# Nanobody binding to a helical face of Csm2

The target was Csm2 from Peptoniphilus indolicus, a small subunit of a type III-A CRISPR interference complex. The site was a helical surface mixing aliphatic, tyrosine and charged side chains, and the binder was a 119-residue nanobody. All structures and outcomes here were predicted by a model, and none was measured.

Target sequence: MISKLGYVDEAEKIIKNLSERKLLNTNQIRKILSKVSVIYEKAKRKTGNLTEQEKMDLQVLRAHLIYDSGRDEGVRRFVSEAKLVENIKEIGDSREKLLIFCGYMEALVAYHKYYLANKSN

Starting nanobody: QVQLQESGGGLVQAGGSLRLSCAASGTIDDLNAMGWYRQAPGKQREWVAGIGRLGLTNYADFVKGRFTISRDNAKNTVFLQMNSLKPEDTAVYYCNRLDLPSKKALGPWGKGTQVTVSS

A model of the two together, with the target as the first chain:
């Protein structure tokens, strides 16, 4: 479950730990952000529980993450450490949780780019 | 190349409100975060607020809940709602692309928009 108040700090910790091993490249990060952005733009324009289409879009995202994890160790590690599959399942039909998940994803991507640009070793 | 135009500044009494706008043109391919900065006379430019493509926001400590950053991605526009304005908020306000964690501006500066808060 993603903490509404602490998810930015959690995202930083996750990426800092990942940066000590291996990070995703710029294209992989942009691909992930792009997929989430489509979901975010639709979701932010509505109120109430998630529509059936919005829930389906989340399951498609989940399937893409699982598929990419099977093909790339870096993606597998990123998805696993950030608990993305689990966090998507916990959204259910909650628009609030979906928007919190989008913020969490943005924080992960932001710190990933930061550490990628500022690699020390 | 992204070109940015700030607007919405003006003269307002302490306690008042202003809404600044930042209209972006051109292509924003890889970046997604936009921010507001300000520069008072004789001081260095300082970061005020940032917002990511997916709505993640962050604010400088001096904002203390008085300002709200928002964006309309369809119109490529970022806003800064400024409430409970104080004379120390008097500055030229600029928008720019930013790196969210470091708050570092990534592009060239525009002309900005003057905010003047009278006591």
């Amino acid at each position: 479950m993603i903490s509404k108040l602490g998810y930015v700090d959690e995202a930083e910790k996750i990426i800092k730990n990942l940066s000590e091993r291996k990070l995703l490249n710029t294209n992989q990060i942009r691909k992930i952000l792009s997929k989430v952005s489509v979901i975010y733009e639709k979701a932010k324009r509505k109120t109430g529980n998630l529509t059936e289409q919005e829930k389906m879009d989340l399951q498609v995202l989940r399937a893409h993450l699982i598929y990419d994890s099977g093909r790339d160790e870096g993606v597998r590690r990123f998805v696993s450490e950030a608990k993305l599959v689990e966090n998507i399942k916990e959204i259910g039909d909650s628009r609030e949780k979906l928007l919190i998940f989008c913020g969490y994803m943005e924080a992960l991507v932001a710190y990933h780019k930061y550490y990628l640009a500022n690699k020390s070793n | 190349q992204v070109q940015l135009q700030e607007s919405g500044g003006g003269l307002v009494q302490a306690g008042g409100s202003l809404r600044l706008s930042c209209a972006a043109s051109g292509t924003i391919d890889d970046l997604n975060a936009m921010g507001w900065y300000r520069q008072a006379p004789g001081k260095q430019r300082e970061w005020v607020a940032g917002i990511g493509r997916l709505g993640l926001t962050n604010y400088a400590d001096f904002v203390k809940g008085r300002f709200t950053i928002s964006r309309d991605n369809a119109k490529n526009t970022v806003f800064l709602q400024m409430n409970s304005l104080k004379p120390e908020d008097t500055a030229v306000y600029y928008c720019n692309r930013l790196d969210l964690p470091s708050k570092k501006a990534l592009g060239p500066w525009g002309k900005g928009t003057q905010v003047t808060v009278s006591s």

Numbering runs sequentially along each chain and follows no antibody scheme. Every substitution was in the binder, and each candidate was built on and compared with the working design, the best one up to that point.

## CDR2 and the flanking loops

The first candidate combined R53L and G55Y in CDR2. The binder's Arg53 had hydrogen-bonded to target Ser37, and both old residues had backbone hydrogen bonds to target Glu106. With these substitutions, the complex was predicted to be far less stable. No reliable pose emerged. Leucine cannot replace arginine's side-chain hydrogen bond, and tyrosine may have crowded the loop.

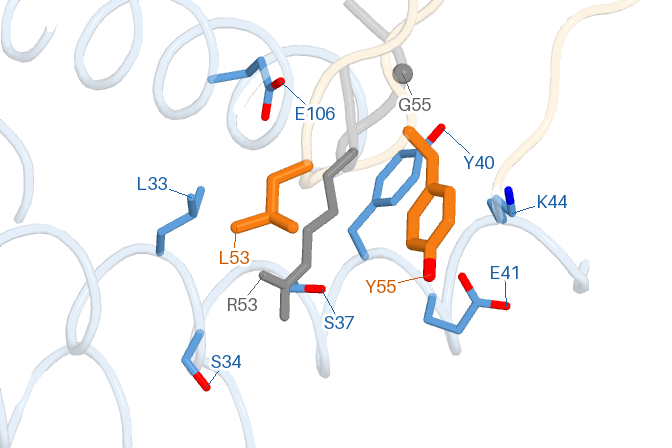
R53L and G55Y near target Ser37, Tyr40 and Glu106, with old side chains gray, new ones orange and target residues blue. Each close-up shows one of several predicted models, with close polar atoms joined by dashes; the discussion ignores those that don't recur across predictions.

Next came G55L and S102E, replacing the same glycine and a CDR3 serine that grazed target Tyr114. This variant was modelled as binding much more loosely, with no dependable placement. Either leucine's bulk beside target Glu106 or the added negative charge could have been responsible.

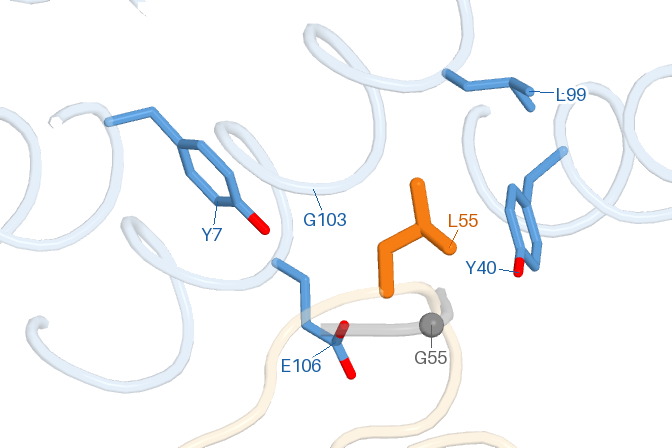
G55L near target Tyr7, Tyr40 and Glu106.

N32D and L98V changed a CDR1 asparagine that brushed target Lys113 and a CDR3 leucine with no lasting target contact. Binding was expected to be about as strong as before, so the starting sequence remained the working design. The binder's Asp32 formed a salt bridge with Lys113, and its Val98 made no steady contact. Binder Leu100 lost its packing on target Ala110, perhaps offsetting the new charge pair.

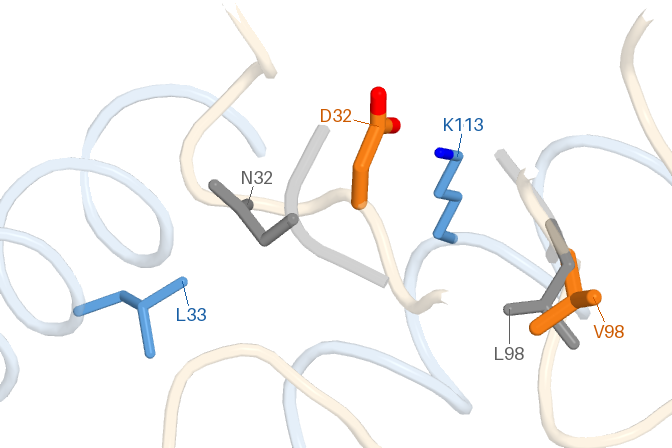
N32D and L98V with target Leu33 and Lys113.

## The CDR2 tip and its partners

L56Q and P101F altered two nonpolar contacts. The binder's Leu56 had rested on target Tyr7, Glu106 and Ala107, with a backbone hydrogen bond to Glu106, while its Pro101 lay against target Ala110, Tyr111 and Tyr114. The pair made predicted binding far weaker. The pose was unresolved, possibly because glutamine was too polar for the first patch or phenylalanine too large for the second.

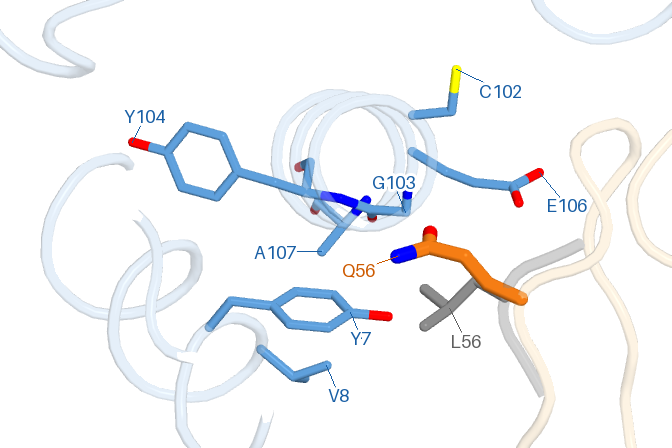
L56Q overlaid on the earlier pose, near target Tyr7, Glu106 and Ala107.

R53F and L56N replaced the binder's hydrogen-bond partner for target Ser37 and its leucine over target Tyr7 and Ala107. The computed complex became much less stable and had no trustworthy geometry. A polar contact had received a nonpolar ring and a nonpolar contact a short amide, so both were plausible mismatches.

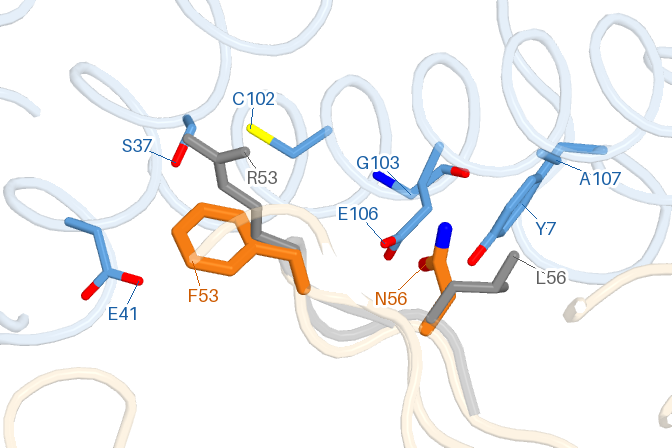
L56N and R53F overlaid on the earlier pose, near target Tyr7, Ser37 and Glu106.

R53L and L56N changed those same two contacts, this time with leucine facing target Ser37. The nanobody was predicted to bind far more loosely and again could not be placed reliably. A smaller side chain at binder position 53 offered no rescue, which left the missing arginine, the shared Asn56 or both as likely causes.

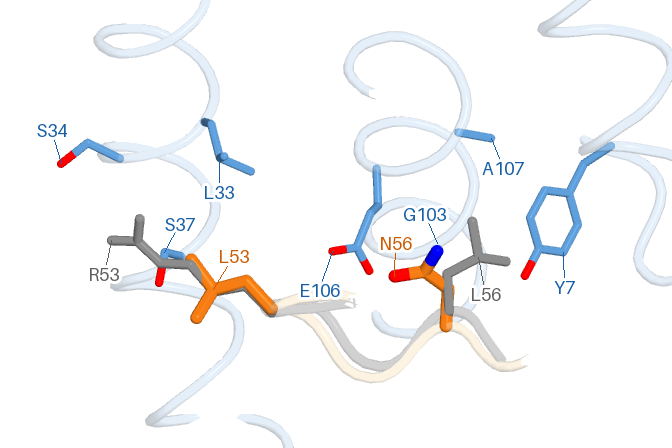
L56N and R53L overlaid on the earlier pose, near target Tyr7, Ser37 and Ala107.

Another candidate carried L54Y and G55E. The binder's Leu54 had nestled among target Leu33, Val36, Ser37, Tyr40, Cys102 and Glu106, and like Gly55 it hydrogen-bonded to Glu106 through its backbone. The model gave reason to expect much weaker binding. It found no convincing pose: tyrosine may have overfilled the pocket, and the new glutamate may have been repelled by Glu106.

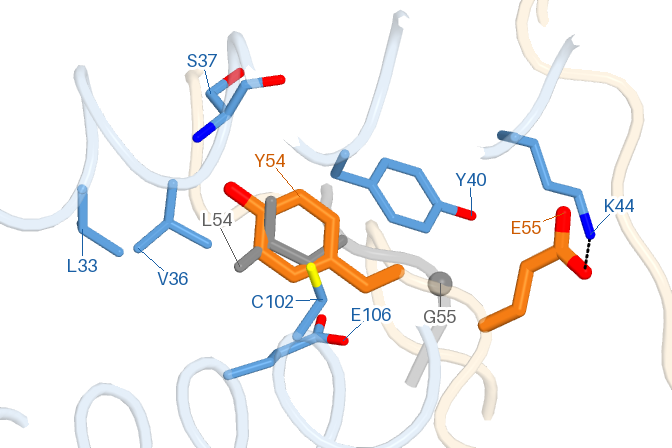
L54Y and G55E near target Leu33, Tyr40 and Glu106.

## CDR3 and the edges of CDR2

G52L and S102R enlarged two binder residues that only skimmed the target, at Glu106 and Tyr114 respectively. They made computed binding far weaker, and the pose was uncertain. Such light contacts explain little, although the glycine may have provided room or flexibility that CDR2 needed.

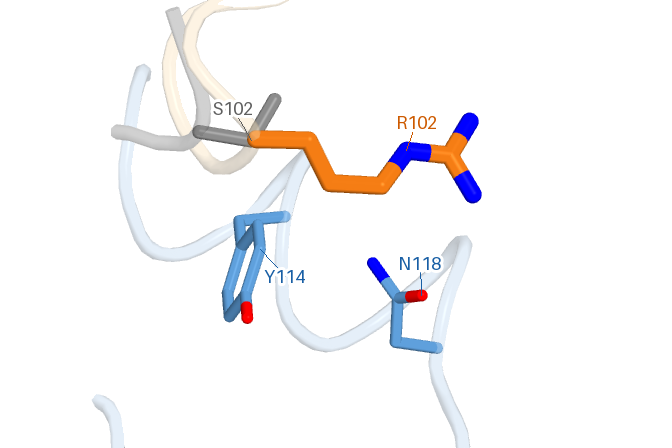
S102R overlaid on the earlier pose, near target Tyr114 and Asn118.

A33G and P101A trimmed a CDR1 alanine with no steady target contact and the CDR3 proline against target Ala110, Tyr111 and Tyr114. With both in place, the complex was predicted to be more stable, and this became the working design.

The binder's Ala101 kept the proline's partners, while its Gly33 remained out of steady contact. In CDR2, Leu56 gained target Gly103 but lost Tyr7, and Leu54 lost target Val36 and Cys102. These contacts do not explain the gain; added backbone freedom may have let the loops settle better.

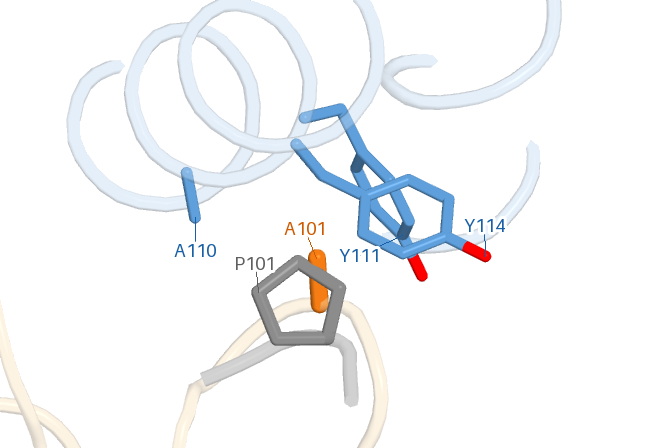
P101A with target Ala110, Tyr111 and Tyr114.

L54E and N58K put charges into CDR2. The binder's Leu54 then sat against target Leu33, Ser37, Tyr40 and Glu106, and its Asn58 against target Val8. The variant was expected to bind much more loosely. No credible pose was found. Burying a carboxylate in a largely nonpolar pocket beside Glu106 was probably costly, though the lysine may also have contributed.

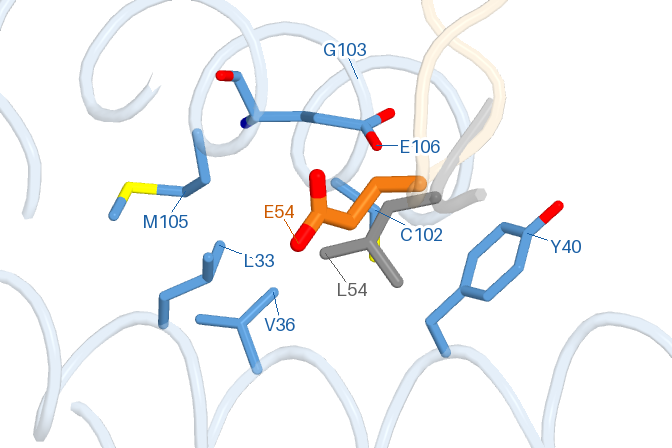
L54E overlaid on the earlier pose, near target Leu33, Tyr40 and Glu106.

## CDR1 and the central contacts

L31R and G52D replaced a CDR1 leucine in light contact with target Arg30, Leu33 and Lys113, and the glycine skimming target Glu106. The prediction pointed to far weaker binding, without a settled pose. Each substitution placed a charge near like charges on the target, so repulsion was a reasonable explanation.

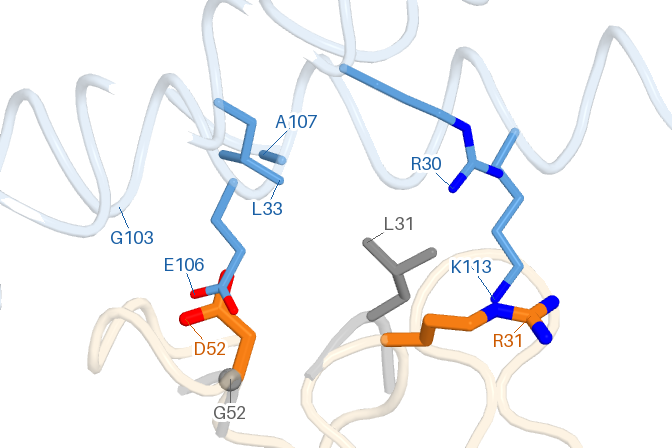
L31R and G52D overlaid on the earlier pose, near target Arg30, Glu106 and Lys113.

N32D was then paired with G55V. In this background the binder's Asn32 hydrogen-bonded to target Lys113, and Gly55 still had its backbone bond to target Glu106. The pair made predicted binding stronger and was carried into the working design.

Asp32 formed a salt bridge with Lys113, while Val55 kept the backbone bond and reached target Tyr40. Elsewhere, binder Asp29 paired with target Arg30, Leu31 met target Ile29, and Leu54 regained target Val36. Binder Leu56 lost target Gly103, and Leu100 lost Glu106. Better charge pairing probably helped, but the earlier neutral result with N32D cautioned against crediting it alone.

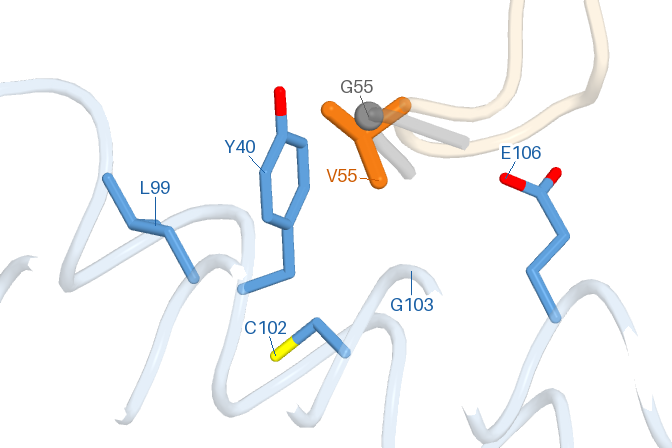
G55V near target Tyr40, Cys102 and Glu106.

L31Y and G52L added bulk where the binder's Leu31 lay against target Ile29, Arg30 and Lys113 and its Gly52 just reached target Glu106. The modelled complex was far less stable, with no reliable arrangement. Every replacement of Gly52 had fared this way, suggesting little room there, although each had come with another substitution.

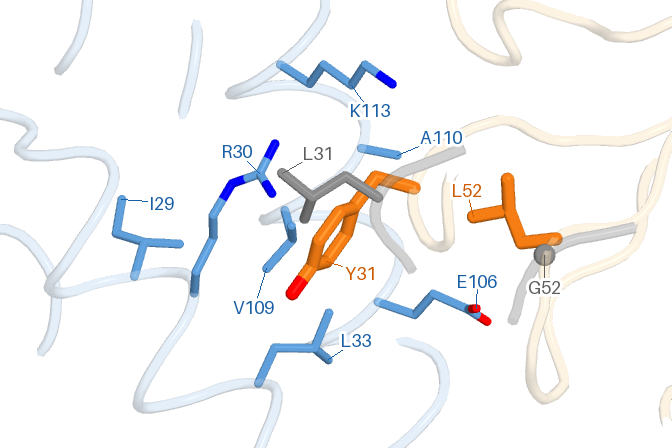
L31Y and G52L near target Arg30, Glu106 and Lys113.

L54R and A101Y changed the binder's leucine in the pocket lined by target Leu33, Val36 and Tyr40, and its alanine against target Tyr111 and Tyr114. This nanobody was predicted to bind much more loosely. Its placement was unresolved. Arginine probably suited the nonpolar pocket poorly, and tyrosine, like phenylalanine earlier, may have been too bulky at position 101.

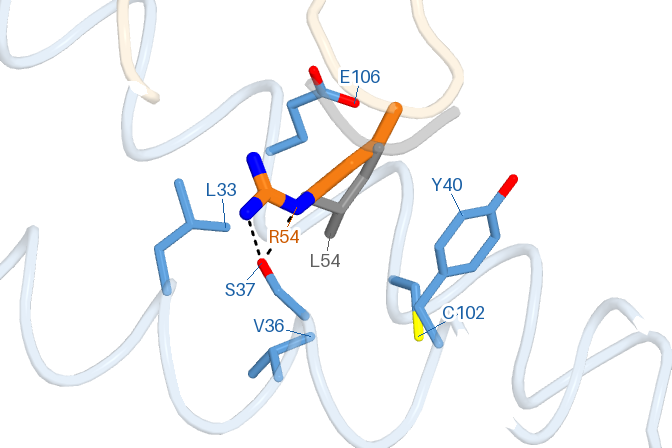
L54R near target Leu33, Val36 and Tyr40.

L54I and S102E replaced the same pocket leucine and the binder's serine, by then resting on target Tyr114. Binding was expected to be far weaker, and no pose could be trusted. Isoleucine retains leucine's size and nonpolar character but branches nearer the backbone, so the pocket may have been selective for shape. However, S102E had already appeared in a poor candidate and could equally have been the cause.

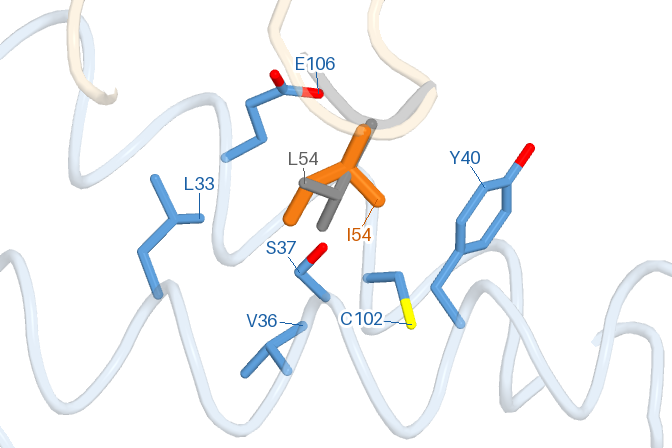
L54I near target Leu33, Val36 and Tyr40.

## The rim of the interface

D30F and L31R changed neighbours in CDR1: an aspartate grazing target Leu33 and the leucine against target Ile29, Arg30 and Lys113. Together they made modelled binding much weaker and left the pose uncertain. Removing an acid and adding a base probably worked against this positively charged patch.

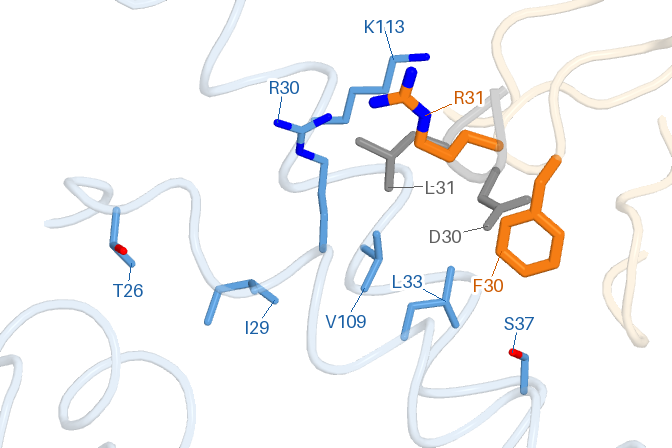
L31R and D30F near target Arg30, Leu33 and Lys113.

V55G and N58L came next. The binder's Val55 had touched target Tyr40 and bonded to target Glu106 through its backbone, while Asn58 no longer had a steady partner. With this pair, the complex was predicted to be more stable, and the candidate became the working design.

The restored Gly55 gave up Tyr40 but kept the backbone bond, and Leu58 settled against target Val8. Binder Asn73, in the framework, regained its hydrogen bond to target Glu41, and Leu100 returned to Glu106. The nonpolar match with Val8 was a plausible source of the gain, and the valine at position 55 proved dispensable.

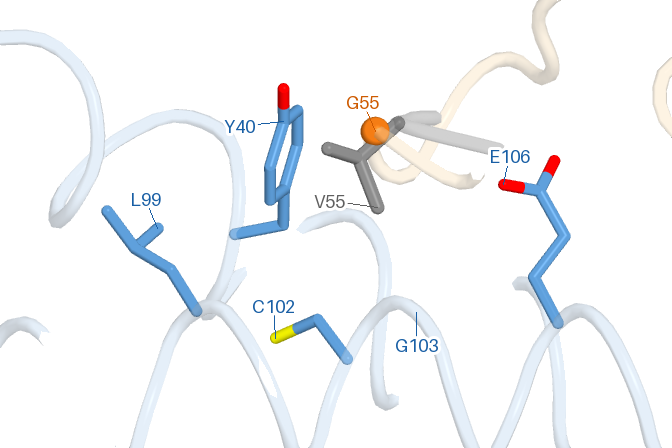
V55G near target Tyr40, Cys102 and Glu106.

L31I and A101M replaced the binder's leucine on target Arg30 and Lys113 and its alanine on target Tyr111 and Tyr114. The variant was computed to bind more loosely and was set aside. Ile31 and Met101 kept those partners and added target Leu33 and Ala110, respectively. The extra contacts did not account for the decline, though a poorer fit of either side chain might have.

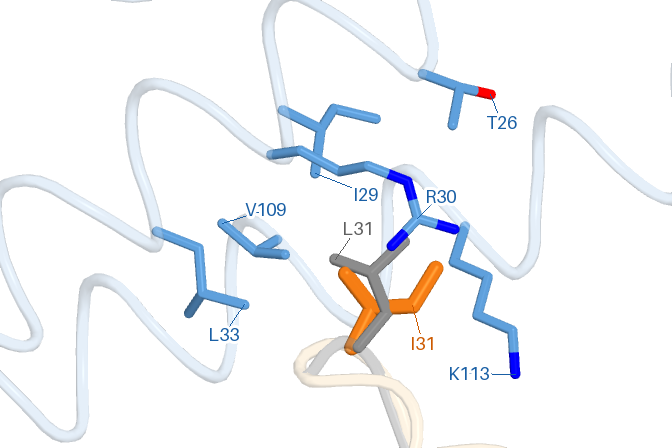
L31I near target Arg30, Leu33 and Lys113.

L31W and D99S changed that CDR1 leucine, still against target Arg30 and Lys113, and a CDR3 aspartate salt-bridged to Lys113. There was reason to expect weaker binding, so the working design stood. The binder's Trp31 lay on target Leu33, Ser34 and Ser37 instead, and Ser99 had no steady contact. Binder Asp29 also lost its salt bridge to Arg30. The lost charge pairing probably outweighed the new packing.

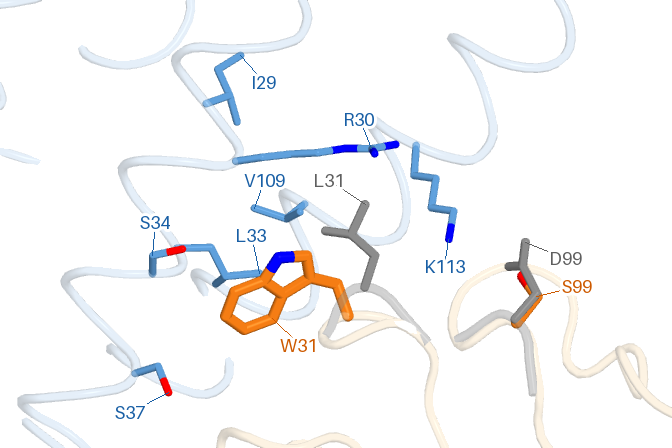
L31W and D99S near target Arg30, Leu33 and Lys113.

## What the target favored

The best design overall carried N32D, A33G, N58L and P101A. It was predicted to bind far better than the start, and its interface was modelled with confidence.

Final nanobody: QVQLQESGGGLVQAGGSLRLSCAASGTIDDLDGMGWYRQAPGKQREWVAGIGRLGLTLYADFVKGRFTISRDNAKNTVFLQMNSLKPEDTAVYYCNRLDLASKKALGPWGKGTQVTVSS

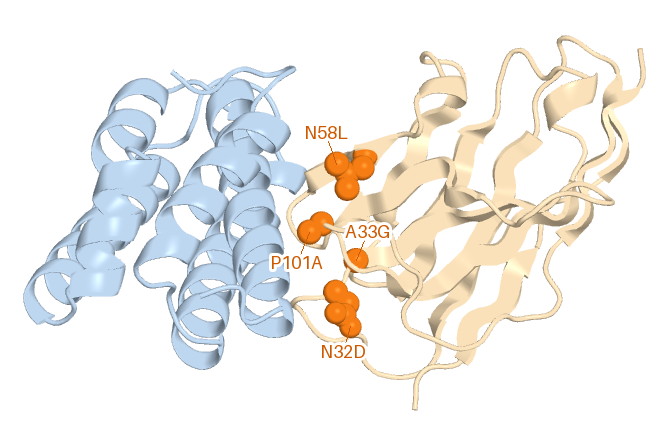
The final complex, with the target pale blue, the binder pale orange and side chains that differ from the start as orange spheres.

The predictions favored a CDR2 whose backbone at positions 53 to 56 hydrogen-bonded to target Glu106. Around that anchor, binder Leu54 filled the pocket by target Leu33, Val36 and Tyr40, Leu56 covered target Tyr7 and Ala107, and Leu58 met target Val8. Glycine suited binder positions 52 and 55, with valine tolerated at 55. Arg53 appeared worth keeping, although its bond to target Ser37 was absent from the final model.

The target's basic patch favored acidic partners: binder Asp29 for Arg30, and Asp32 and Asp99 for Lys113, with Leu31 packed alongside. In CDR3, Leu100 covered target Glu106 and Ala110, while small residues, Ala101 and Ser102, suited the surface at target Tyr111 and Tyr114. Framework Asn73 supplied a hydrogen bond to target Glu41.

The predictions argued against replacing binder Leu54, putting polar residues at 56, acids near target Glu106, arginine at 31, bulky side chains at 52 or 101, or charges at 102. Because substitutions always came in pairs, each of these preferences remained an inference.